The starting design is a 63-residue minibinder that lays two helices and a short tail against its target, a bacterial SRPBCC family protein.

Target sequence: MDLTATLDAACTVEALRAWVDDLSRYPDWLTIVPRAETEQGSDPSAWAVELRAKVGPIARSKRLRMIRTVDDPGHIRFEREETDGRSHSPWVLDAVIESSEVGARLTMGLHYGGSFGAGLFERLLADEIEASKETLRSLVE

Starting binder: QDVGDPKSPADLRRFRRVIGRYVRREIRRLARKAARGEPRAAARELRRLLTSAQIAEILSEFN

None of these binders has been made or tested, so all structures and binding effects are predictions.

In the binder's first helix, F15, V18, I19 and Y22 cover the target's strand and turn from V55 to R60. In the second, R47 and R48 form salt bridges with target D127 and E128, while I55, I58 and L59 lie across target side chains including L51, A53, Y112 and F121. The binder's tail reaches target K62, R80 and S89. This design is the first running best.

## Design 1

Does the R16->K, L59->V variant still hold onto the target as well as before?

Result: Yes, about as well, by prediction. In the second helix, binder L59 rests against target L51, R52, R60 and K62. Valine trades the first two for target A53 and S61, so a smaller hydrophobic side chain seems acceptable. Binder K16 loses arginine's faint touch on target F116. Neither replacement is kept.

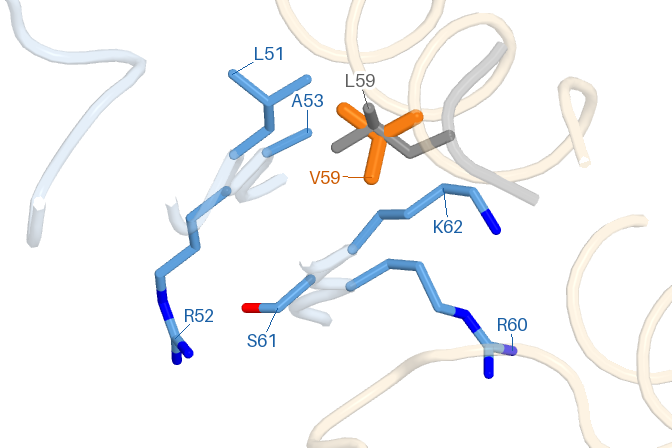
L59->V beside target L51, R52, A53 and R60 to K62, with the old side chain gray, the new orange and target residues blue. Throughout, dashed lines are the polar contacts of just the one model drawn; a bond that most other predictions lack is treated as absent in the text.

## Design 2

Relative to the running best, would V23->D with L59->K be expected to raise or lower binding?

Result: Lower it greatly, most likely. Binder V23 grazes target V55, L59 nestles against the target's strands, and the variant cannot be placed reliably. Lysine near target R52 and R60 may suffer repulsion, although the aspartate could share the blame. Both are dropped.

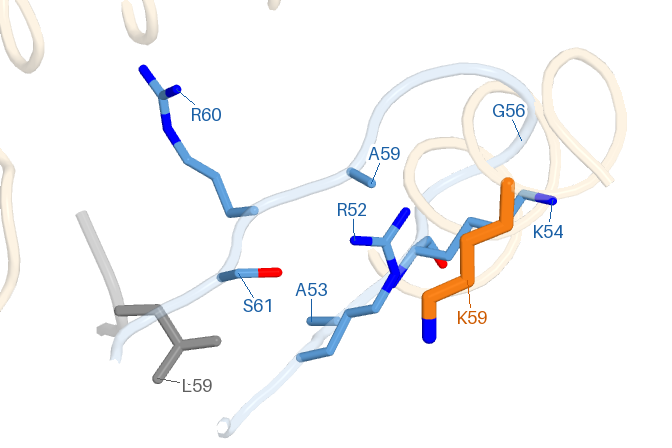
L59->K laid onto the earlier pose, near target R52, A53, K54 and R60.

## Design 3

With L50->F, is binding tightened or loosened?

Result: Loosened sharply, in the model. Binder L50, in the second helix, only brushes target L124, and phenylalanine leaves no dependable bound arrangement. So slight a contact does not explain so large a loss. Leucine stays.

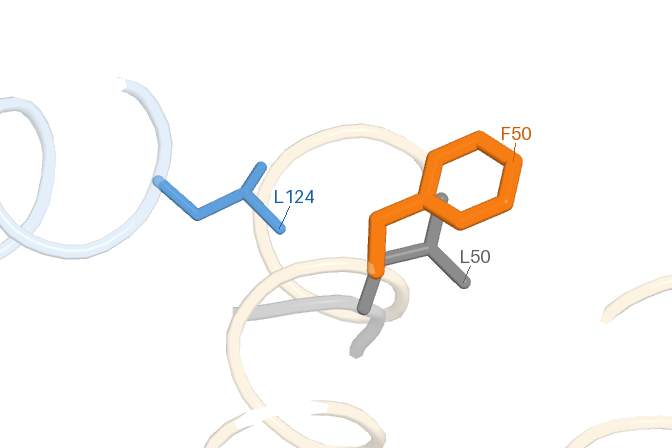
L50->F superimposed on the earlier pose, beside target L124.

## Design 4

Is F15->L positive, negative or null for affinity?

Result: Negative, the prediction says. Binder F15 leans from the first helix onto target I58 and R60, and with leucine the binder's placement becomes uncertain. A flat ring probably covers the isoleucine and the long arginine side chain better than leucine can. F15 is retained.

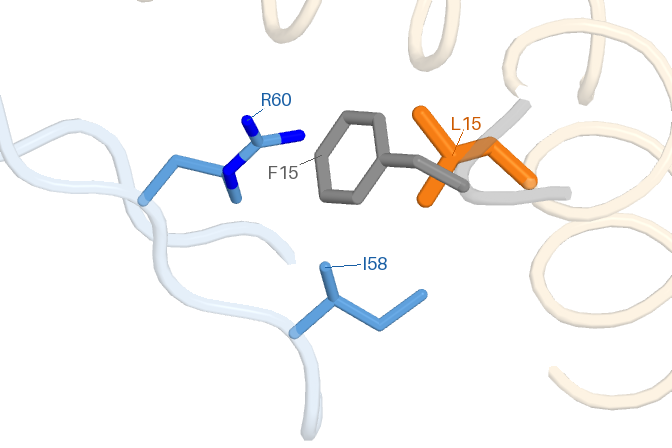
F15->L beside target I58 and R60.

## Design 5

Could R48->M with A56->R boost the binder's grip on the target?

Result: No, it is expected to reduce binding. Both sit in the second helix. Methionine cannot keep the salt bridge to target E128, and arginine puts bulk and positive charge where alanine skims target A53, V55 and R60. Either could hurt, and no trustworthy structure emerges to separate them. Both are discarded.

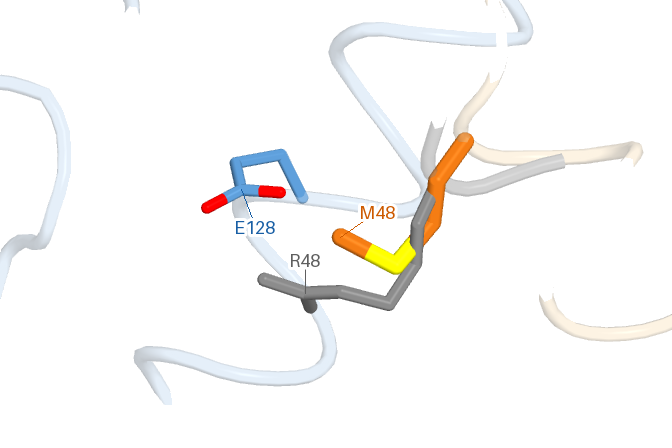
R48->M laid onto the earlier pose, next to target E128.

## Design 6

Does the V23->F, T51->I variant hold on as well as the running best?

Result: Yes, its computed hold is about the same. Binder F23 makes fuller contact with target V55. Binder I51 still meets target L124 but lacks threonine's hydrogen bond to that residue's backbone and its contact with target E128. Gains and losses, here and elsewhere, may cancel. The running best stands.

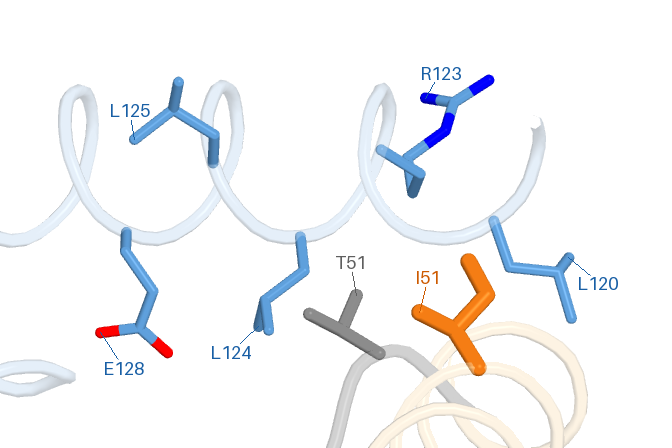
T51->I among target L120, R123, L124, L125 and E128.

## Design 7

Would F15->D with Y22->M be expected to raise or lower binding?

Result: Lower it, most likely. The first helix loses two rings, one on target I58 and R60, the other spread over target V55 to I58. The new contacts cannot be assigned with confidence. Lost aromatic coverage is a plausible cause, as with F15->L, but the share due to Y22->M is unknown. Neither is kept.

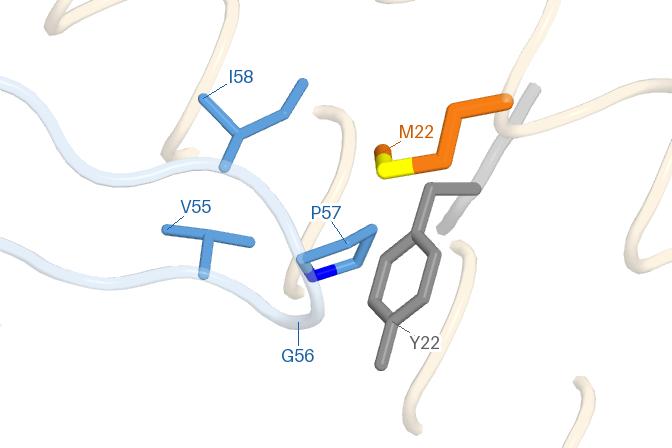
Y22->M against target V55, G56, P57 and I58.

## Design 8

With F15->W and L49->V, is binding tightened or loosened?

Result: Seemingly neither, as modelled. Binder W15 covers target I58 and R60 as phenylalanine does, supporting the idea that this position prefers a ring. Binder V49 gives up only a marginal contact with target V55. The start remains the running best.

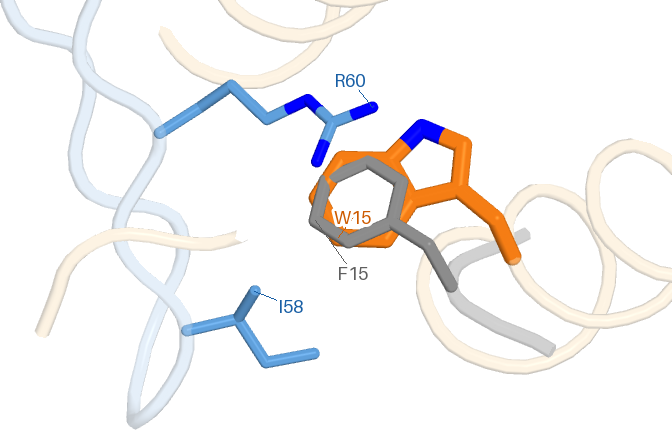
F15->W beside target I58 and R60.

## Design 9

How does F62->Y rate for affinity: positive, negative or null?

Result: Positive, by prediction. In the binder's tail, F62 lies against target K62, L64, R80, S89 and W91, whereas the more polar tyrosine only grazes target K62 and R86. These local contacts do not explain the gain. It may come from the binder's other end, where D2 now pairs with target R52, V3 meets target R60 and D5 hydrogen-bonds to the backbone of target R63. This becomes the running best.

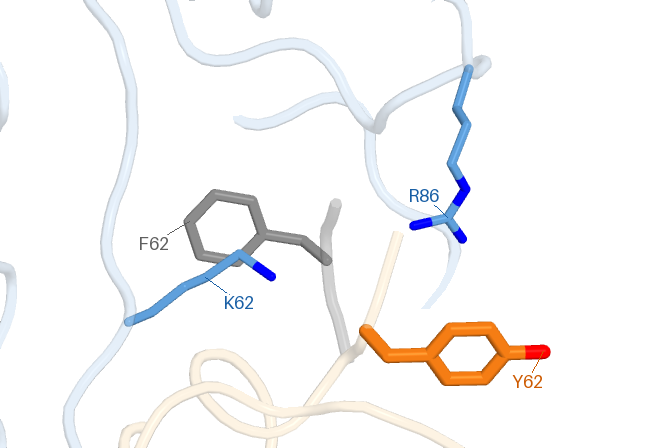
F62->Y near target K62 and R86, with the old binder laid onto the new pose.

## Design 10

Could I55->M with A56->E strengthen binding?

Result: No, predicted binding falls steeply. Binder I55 sits against target A53 and F121, with little A56 close to the target's strands, and the variant finds no convincing position. Flexible methionine may fit less snugly, or glutamate may crowd the interface. Both are left behind.

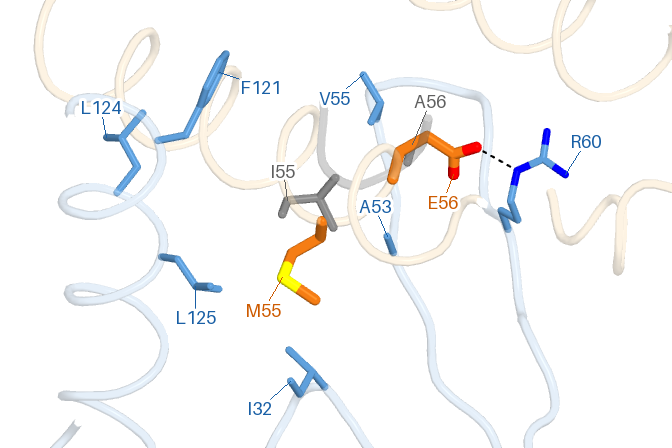
I55->M and A56->E amid target A53, V55, R60, F121 and L125.

## Design 11

Does the V3->F, I19->L variant still hold onto the target as well as before?

Result: Yes, and far better, in the model. In the binder's opening loop, V3 touches only target R60. Phenylalanine adds target I58, and its backbone hydrogen-bonds to the backbones of target A59 and S61. Binder L19 keeps target V55 but loses target I58. The ring may help seat the loop along the strand's edge, though neither replacement is tried alone. Both are carried forward.

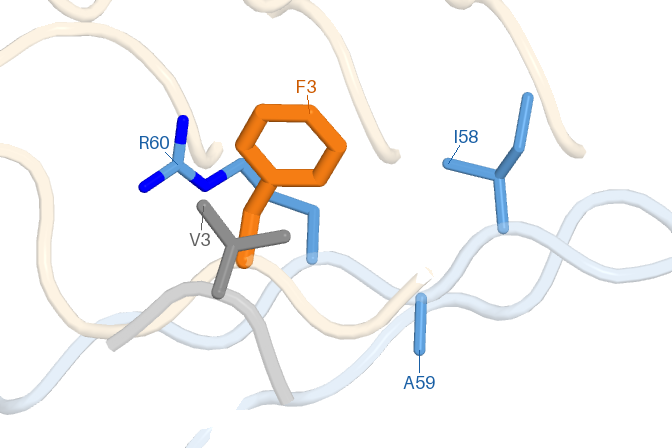
V3->F beside target I58, A59 and R60.

## Design 12

Relative to the running best, would L12->S with Q54->A be expected to raise or lower binding?

Result: Raise it, most likely. In the first helix, L12 contacts target F116, while serine just brushes target R60. In the second, alanine preserves glutamine's contact with target F121, perhaps sparing a polar group a hydrophobic setting. The backbone bond to target S61 also passes from binder F3 to G4. Credit belongs to the pair, and both join the running best.

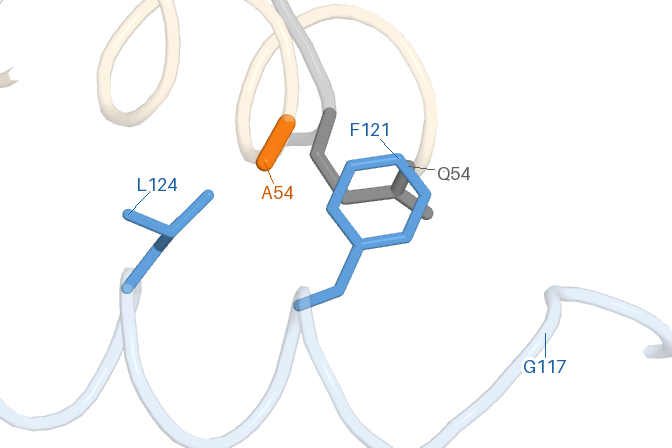
Q54->A near target G117, F121 and L124.

## Design 13

Does P6->E tighten or loosen binding?

Result: It loosens it, by the look of the prediction. Binder P6 rests on target R60 and K62, but glutamate finds no lasting partner despite their positive charges. Binder G4 also loses its backbone bond to target S61, which returns to binder F3. Proline's rigid ring probably helps shape the opening loop, and it stays.

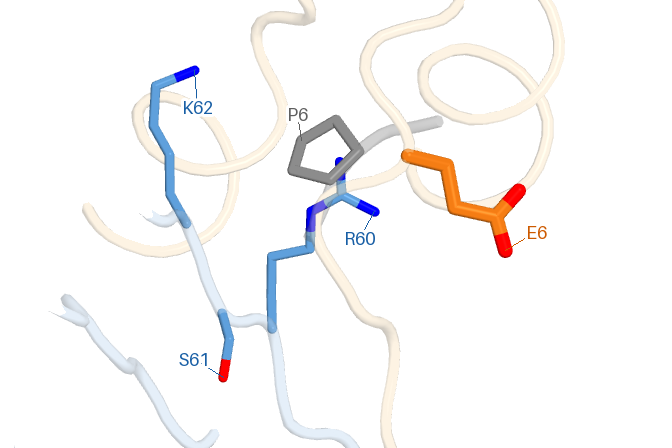
P6->E beside target R60, S61 and K62.

## Design 14

Is L50->R positive, negative or null for affinity?

Result: Null, as far as computation can tell. Arginine lies more fully against target L124 than leucine does, but binder R47 loses its salt bridge to target D127. This site may accommodate a flexible chain more easily than the ring tried in an earlier background. The replacement is not adopted.

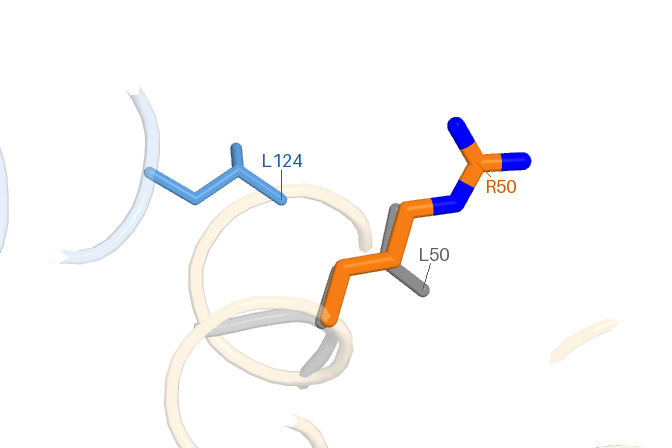
L50->R next to target L124.

## Design 15

Could L59->S boost binding?

Result: No, modelled binding drops. Binder L59 fits against target L51, R52, A53, R60 and K62, while small, polar serine makes only glancing contacts. Together with the valine and lysine variants, this suggests that the site needs hydrophobic bulk. Leucine remains.

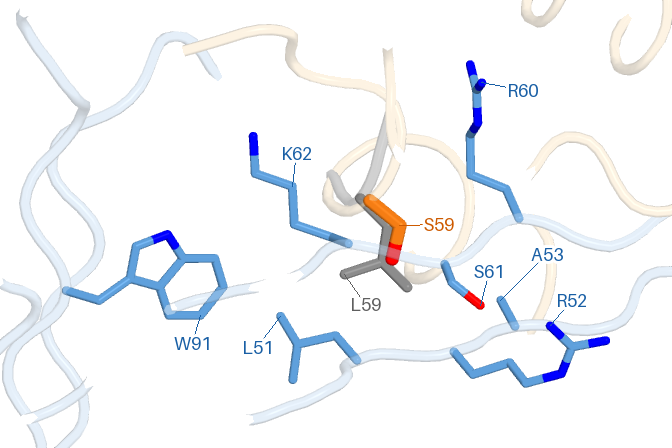
L59->S among target L51 to A53, R60 to K62 and W91.

## Design 16

Does the F3->Y, I58->Y variant hold on as well as the running best?

Result: No, it is predicted to hold less well. Binder Y3 reproduces phenylalanine's contacts. In the second helix, binder I58 touches target M1, W91, Y112 and F116, whereas tyrosine meets only target F121. Poor fit in that largely aromatic cluster is the likelier cause, though the replacements are not separated. Neither is kept.

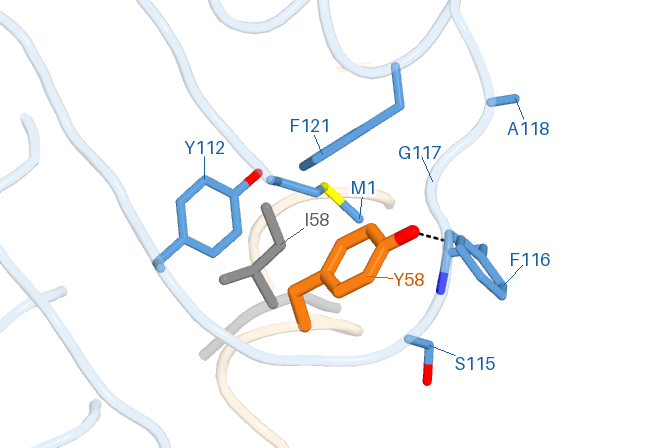
I58->Y near target M1, Y112, F116 and F121.

## What the target wants

The best overall is design 12, which carries V3->F, L12->S, I19->L, Q54->A and F62->Y and is predicted to bind far better than the start.

Final binder: QDFGDPKSPADSRRFRRVLGRYVRREIRRLARKAARGEPRAAARELRRLLTSAAIAEILSEYN

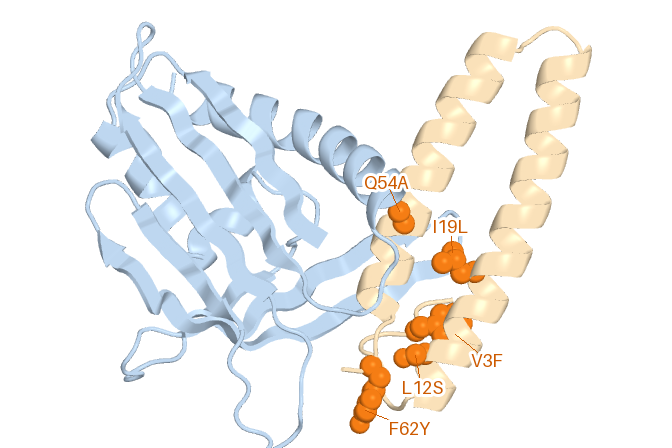
The final complex, with the target pale blue, the binder pale orange and side chains that differ from the start as orange spheres.

The predictions favor an opening loop that pairs its backbone with the target strand around A59 to S61, with a ring at binder position 3 and proline at 6. In the first helix, they favor an aromatic residue at 15, with L19 and Y22 covering target V55. In the second, they favor branched hydrophobic side chains at 55, 58 and 59, and alanine is enough at 54. Tyrosine is preferred to phenylalanine at 62, for unclear reasons.

They argue against leucine at binder position 15, phenylalanine at 50, glutamate at 6 and serine at 59. Less directly, because these come from paired replacements, they discourage charge at 56 or 59, tyrosine at 58 and the removal of Y22 or R48. Although this face of the target carries several positive charges, none of the designs that add an acidic side chain improves predicted binding; close hydrophobic fit and backbone hydrogen bonds appear to matter more.